# A nanobody interface on a bacterial FHA domain

An arginine stood out on one strand of the target, a bacterial FHA domain-containing protein, offering both a charged tip and a long stem for packing. The binder was a nanobody, numbered here sequentially along its chain.

Target sequence: MGAIQVLSGAAAGRTLDLNKDLTTIGKSGGDVAVVTRRPGGYYLTPVEGKPPMLNGRPMDAQAQPLCDHDIVEMAGVRLEFYLKA

Starting nanobody: QVQLQESGGGLVQAGGSLRLSCAASGRTSSLAAVGWFRQAPGKEREFVATIELDSGGAYYTDSVKGRFTISRDNAKNTVYLQMNSLKPDDTAVYYCAASTVIPLYLYKADSYDYWGQGTQVTVSS

The two are predicted to dock like this:
Amino acid sequence: MGAIQVLSGAAAGRTLDLNKDLTTIGKSGGDVAVVTRRPGGYYLTPVEGKPPMLNGRPMDAQAQPLCDHDIVEMAGVRLEFYLKA
Amino acid sequence: QVQLQESGGGLVQAGGSLRLSCAASGRTSSLAAVGWFRQAPGKEREFVATIELDSGGAYYTDSVKGRFTISRDNAKNTVYLQMNSLKPDDTAVYYCAASTVIPLYLYKADSYDYWGQGTQVTVSS
Repeated sequence: MGAIQVLSGAAAGRTLDLNKDLTTIGKSGGDVAVVTRRPGGYYLTPVEGKPPMLNGRPMDAQAQPLCDHDIVEMAGVRLEFYLKA
Repeated sequence: QVQLQESGGGLVQAGGSLRLSCAASGRTSSLAAVGWFRQAPGKEREFVATIELDSGGAYYTDSVKGRFTISRDNAKNTVYLQMNSLKPDDTAVYYCAASTVIPLYLYKADSYDYWGQGTQVTVSS
């Protein structure tokens, strides 16, 4: 089971459980990304606007696997992906 | 398109309770989060609470924690705000708002795509 924790800003500490096959995050009309749950794990895909940074590197348009404790930055917010026990 | 309709506002004495409802219609399967904002006369619209529709995760502004509870009934496409221990400072027009994405800035009004017309809550001392 995967989750995202917000690390920065006024909502720091907020957690989002990734209990759907497709979870869309961001701001409609701005920067948007989707997290997909697949049999082999979770993947992050940029959808609209500026692509996220994944572990300090800009993403291109392709889906990237998310690993436990990966850091995602988008729309000025730092996020941590993690796997729950 | 999505339409939101609030109900349940009214006049209540301090210490009382009200339950607000936000009924969604239209393309409701596209919604990811629904929340409540409020606006008192002469003030900016402020965040009250948001619920993530799939997970049930709920978030509140500090001034309402422990007094207000946001909940959802996905089968009825309705979100509720149970407001207990009401204070005169809670007097405002309450707006339901909905987003098609999980907002990263859940406290900001511009993170929400759809808005209801508002329902007046007046708390008398």

In the starting design, the binder's CDR3 loop made backbone hydrogen bonds with target Arg14, Thr24 and Gly26. Binder Glu52, Asp54 and Asp110 formed salt bridges with target Arg14, Lys20 and Lys27, respectively.

All structures and outcomes reflect a computed view of the interface, and none was measured in a laboratory. Each step was compared with the parent, the best design up to that point.

## CDR3 and CDR2 around target Arg14

In step 1, the CDR3 replacement Leu106Pro was predicted to boost binding greatly, and it was carried forward. Proline rested against target Arg14, as leucine had. Binder Tyr59 moved its hydrogen bond from the backbone of target Thr15 to that of Ala10 and gained contact with target Ala11. The compact ring may have stiffened the loop while leaving room for Tyr59.

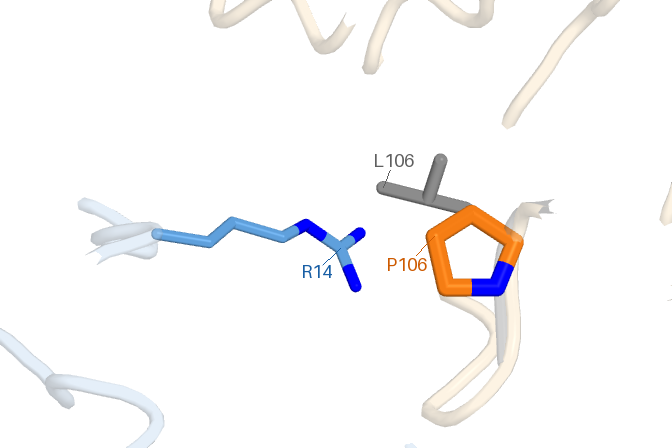
Leu106Pro beside target Arg14, with the old side chain gray, the new one orange and the target blue. Throughout, dashed lines are the polar contacts of just the one model drawn; only those that persist from model to model count as bonds in the text.

Tyr107Leu, in step 2, made the modelled interaction much weaker. The tyrosine had lain against target Ala10 and Ala11, which leucine only grazed. A shorter, branched side chain probably reached these small residues poorly.

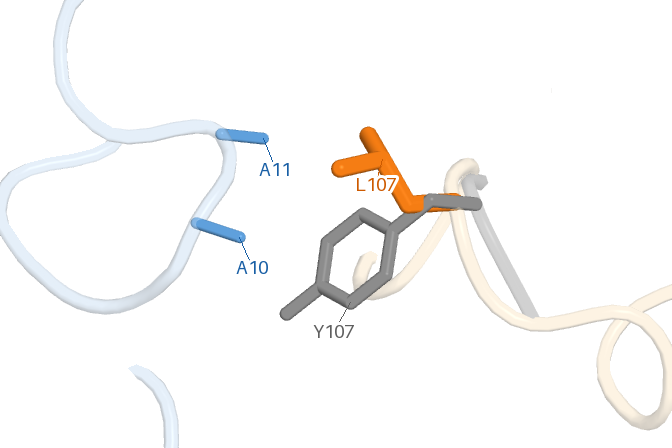
Tyr107Leu with target Ala10 and Ala11.

Step 3, Tyr59Gly/Tyr107Trp, was predicted to bind far worse. Both tyrosines had contacted target Ala11, and Tyr59 of CDR2 had bonded to the target's Ala10 backbone. The variant could not be placed reliably, and the loss of one ring could not be separated from the enlargement of the other.

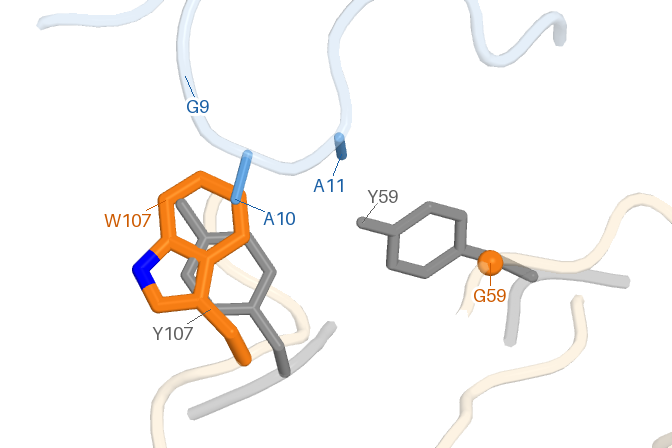
Tyr59Gly/Tyr107Trp with target Gly9, Ala10 and Ala11.

With Pro103Lys in step 4, predicted binding diminished sharply. The proline's backbone had hydrogen-bonded to target Arg14, and no dependable arrangement emerged with lysine. Lysine may have loosened the loop or brought an unwelcome positive charge near the arginine.

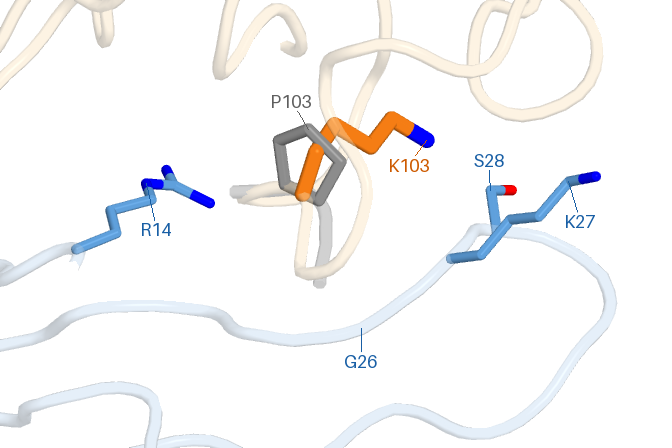
Pro103Lys with target Arg14, Gly26, Lys27 and Ser28.

## CDR3 along target Ser28 and Ala75

The modelled interaction became stronger with Thr100Pro in step 5, and this design became the parent. Threonine had only brushed target Ser28, whereas proline settled against it, and binder Asp113 gained a hydrogen bond to the same serine. Proline's restricted backbone plausibly steadied this end of CDR3.

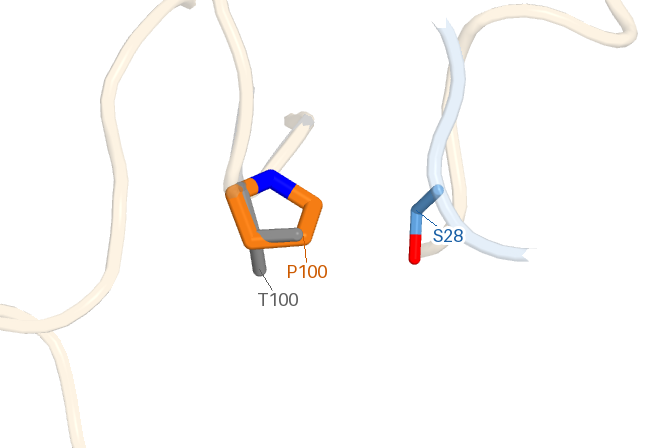
Thr100Pro with target Ser28.

Step 6, Tyr105Asn, left predicted binding about the same and was not retained. Asparagine kept the hydrogen bond to the backbone of target Ala75 but lost the ring's packing against Ala75 and Val77. Binder Val101 shifted from target Lys27 toward Ile25, Ser28 and Val32, perhaps compensating.

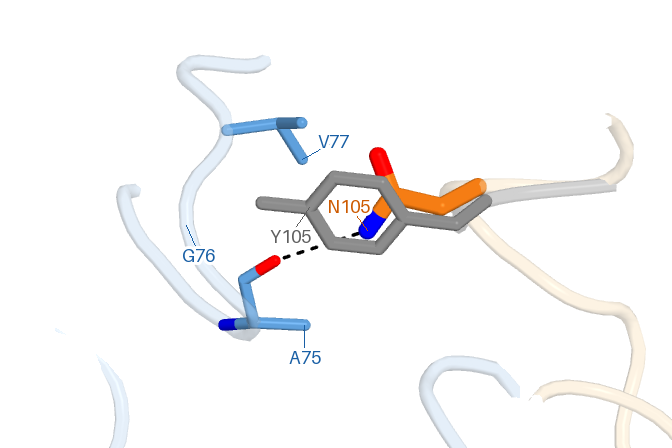
Tyr105Asn with target Ala75, Gly76 and Val77.

Ala32Gly/Tyr105Asn, in step 7, made no appreciable difference to the modelled interaction, so the parent stood. Binder position 32, in CDR1, had no lasting target contact with either residue. Asn105 again preserved the bond to target Ala75 without the tyrosine's packing.

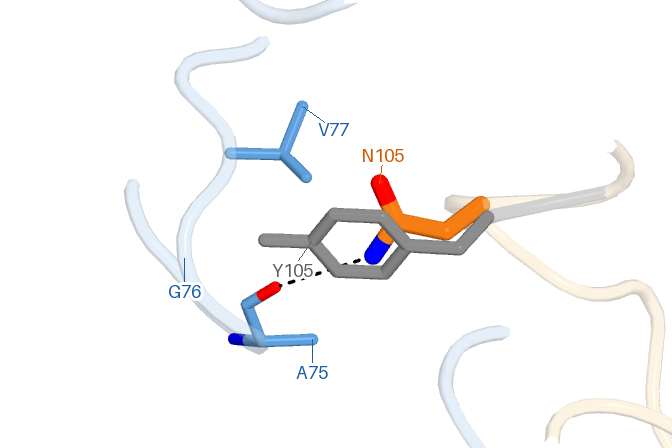
Tyr105Asn beside target Ala75, Gly76 and Val77.

Step 8 introduced Ile102Leu/Tyr105Asp, which was predicted to diminish binding greatly. Leu102 kept the backbone bonds to target Thr24 and Gly26 but lost isoleucine's packing against Leu16 and Ile25. Asp105 left target Ala75 and Val77 and only skimmed Ala10 and Arg14, while binder Tyr59 lost its hold on target Ala10 and Ala11. Either replacement could have been responsible.

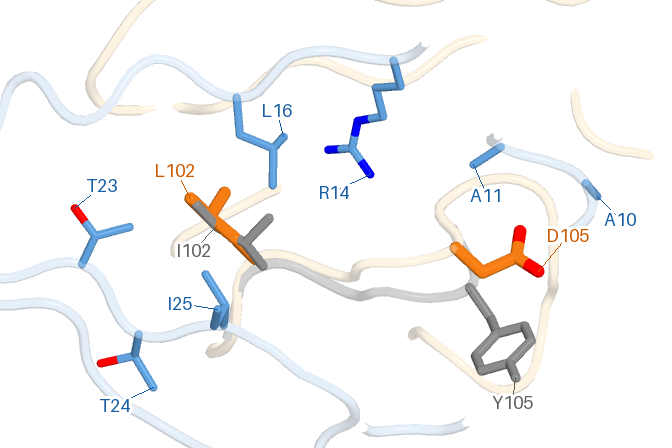
Ile102Leu/Tyr105Asp with target Ala10, Ala11, Arg14, Leu16, Thr23, Thr24 and Ile25.

## The alanine patches and neighboring loops

Predicted binding was essentially unchanged by Tyr107Glu in step 9, and the parent was kept. Glutamate maintained contact with target Ala10, though not Ala11. An aromatic ring thus seemed unnecessary, and the contrast with leucine suggested that reaching Ala10, or having a polar tip, mattered more.

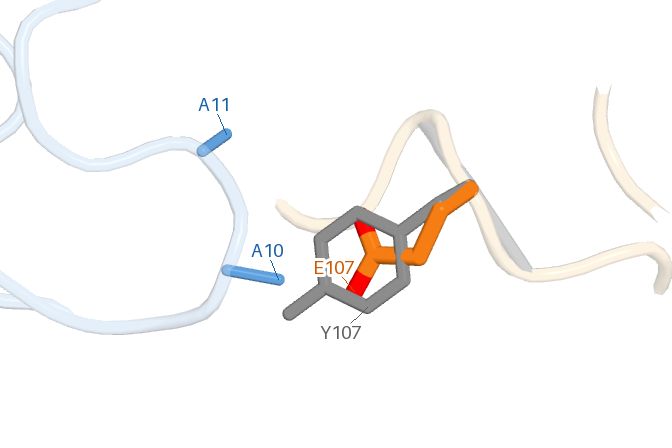
Tyr107Glu with target Ala10 and Ala11.

In step 10, Gly57Ser/Tyr105Asp gave a much weaker modelled interaction. Ser57, in CDR2, made glancing contact with target Thr15 and Asp17, where glycine had made no steady contact. Asp105 lost both the bond to target Ala75 and the packing there. Its recurrence cast suspicion on aspartate, whose charged side chain cannot donate a hydrogen bond as tyrosine and asparagine can, but it was never tested alone.

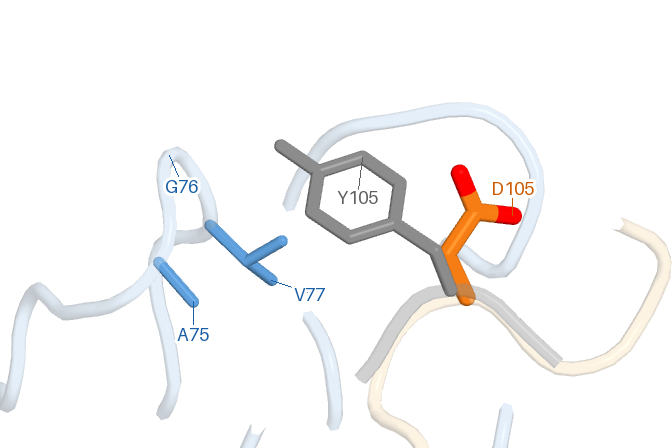
Tyr105Asp with target Ala75, Gly76 and Val77.

Pro100Gln/Pro106Thr, step 11, was predicted to bind far worse. The prolines had rested on target Ser28 and Arg14, and without them the placement was too uncertain to assign contacts. A more flexible CDR3 was one possible cause.

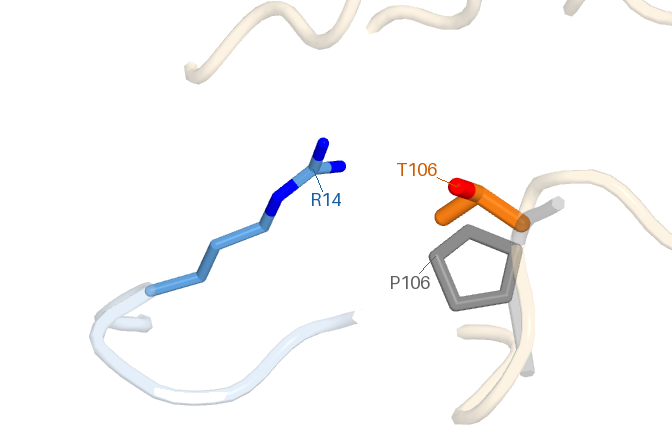
Pro106Thr with target Arg14.

Step 12 tested Ala32Gly alone, and predicted binding held level. Neither alanine nor glycine engaged the target consistently, which fitted a position outside the interface. The replacement was not adopted.

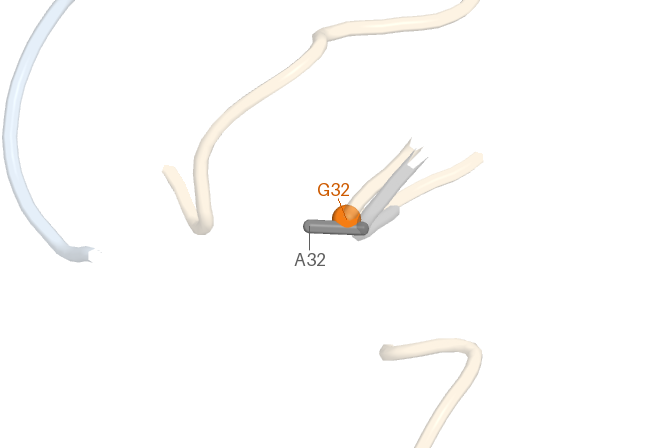
Ala32Gly, with no target residue near enough to be drawn.

The modelled interaction weakened greatly with Pro100Leu/Pro106Leu in step 13. Leu100 scarcely reached target Ser28. Leu106 still lay against target Arg14, but the hydrogen bond from binder Tyr59 returned to target Thr15, and binder Tyr59 and Tyr107 both lost target Ala11. This reversed the shift seen in step 1, suggesting that position 106 contributed to the loss.

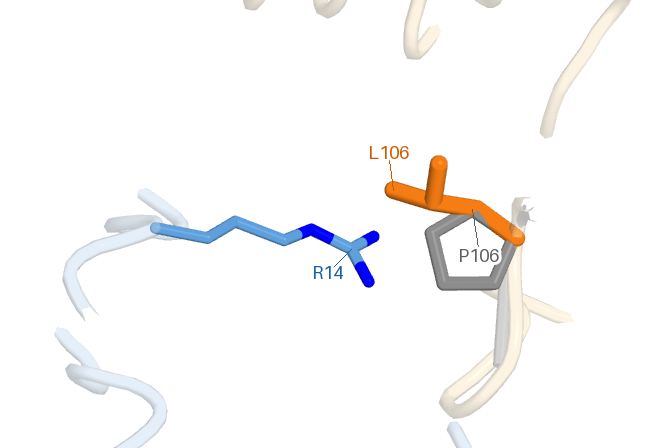
Pro106Leu with target Arg14.

Step 14, Pro106Tyr, was predicted to bind worse. Tyrosine kept contact with target Arg14 and added Ala11, but binder Tyr59 and Tyr107 lost that alanine, and Tyr59 again bonded to target Thr15 instead of Ala10. A larger residue here appeared to displace its neighbors.

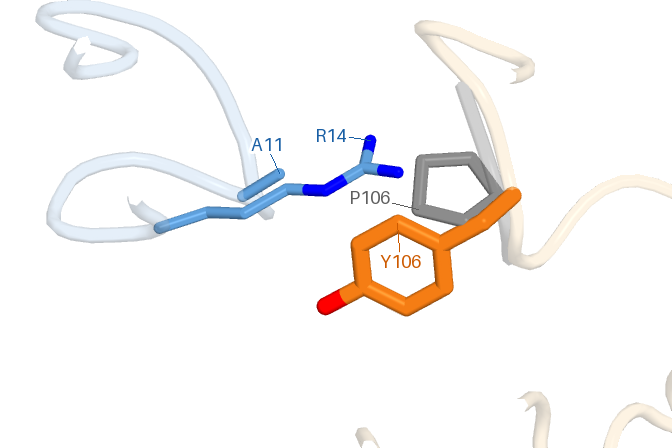
Pro106Tyr with target Ala11 and Arg14.

Step 15 combined Tyr105Asn/Tyr107Glu, which was predicted to bind better and became the parent. Asn105 kept the bond to target Ala75 and Glu107 the contact with target Ala10, while the tyrosines' other packing was lost. Binder Val101 and Leu104 gained contact with target Ile25, and Val101 also with target Ser28. Each replacement had been neutral alone, so removing both rings may have let the loop settle more closely, although the contacts did not fully explain the gain.

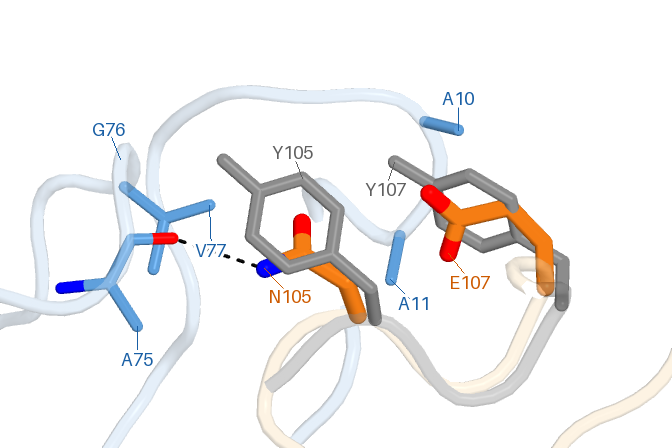
Tyr105Asn/Tyr107Glu with target Ala10, Ala11, Ala75, Gly76 and Val77.

## The polar edge at target Lys27 and Ser28

In step 16, Asp110Glu/Asp113Tyr greatly diminished predicted binding. In the parent's CDR3, Asp110 had formed a salt bridge with target Lys27 and Asp113 a hydrogen bond with target Ser28. The variant gave no trustworthy placement. Longer side chains may have fitted poorly, but neither replacement could be singled out.

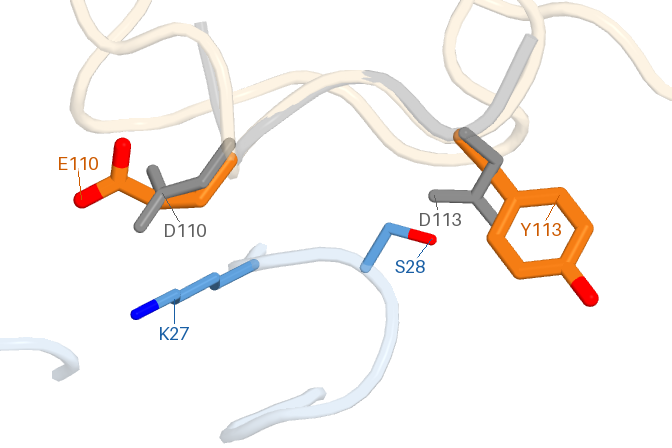
Asp110Glu/Asp113Tyr with target Lys27 and Ser28.

Asp110Tyr, in step 17, made the modelled interaction weaker. Tyrosine still lay against target Lys27 but could not form the salt bridge. Binder Leu104 also lost its backbone bond to target Gly26, and binder Val101 its contact with target Ile25, suggesting that the charge pair helped seat the loop.

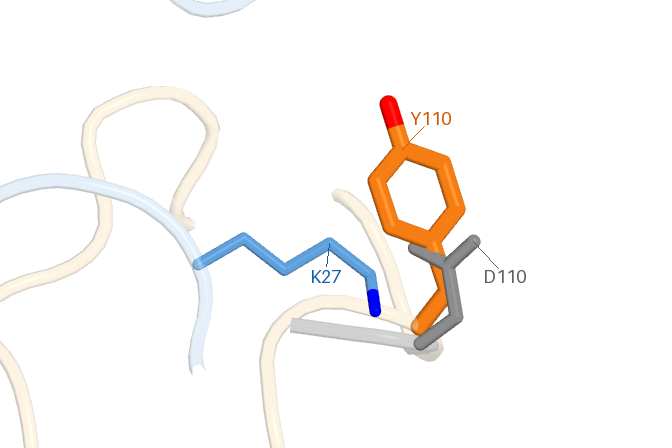
Asp110Tyr with target Lys27.

## The whole interface

The best design came from step 15 and carried Thr100Pro/Tyr105Asn/Leu106Pro/Tyr107Glu. It was predicted to bind far better than the starting nanobody, and its interface was modelled with confidence.

Final nanobody: QVQLQESGGGLVQAGGSLRLSCAASGRTSSLAAVGWFRQAPGKEREFVATIELDSGGAYYTDSVKGRFTISRDNAKNTVYLQMNSLKPDDTAVYYCAASPVIPLNPEKADSYDYWGQGTQVTVSS

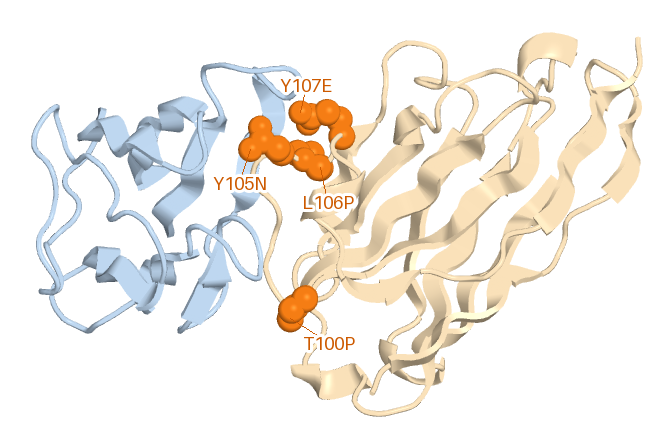
The final complex, with the target pale blue, the binder pale orange and side chains that differ from the start as orange spheres.

The predictions favored a CDR3 whose backbone paired with target Thr24 and Gly26, with nonpolar binder Val101, Ile102 and Leu104 covering the surface around target Leu16, Ile25 and Met74. They favored proline at binder positions 100, 103 and 106, and Tyr59 bonded to target Ala10. Binder position 105 appeared to need a hydrogen-bond donor for target Ala75, and position 107 a side chain reaching target Ala10, with asparagine and glutamate doing best together. Acidic binder residues 52, 54 and 110 matched target Arg14, Lys20 and Lys27, though only position 110 was varied.

In the binder, the predictions disfavored larger residues at 106, lysine at 103, leucine at 107 and tyrosine in place of the charge at 110. Aspartate at 105 and replacements of Tyr59, Ile102 or Asp113 also warranted caution, on the less direct evidence of paired changes.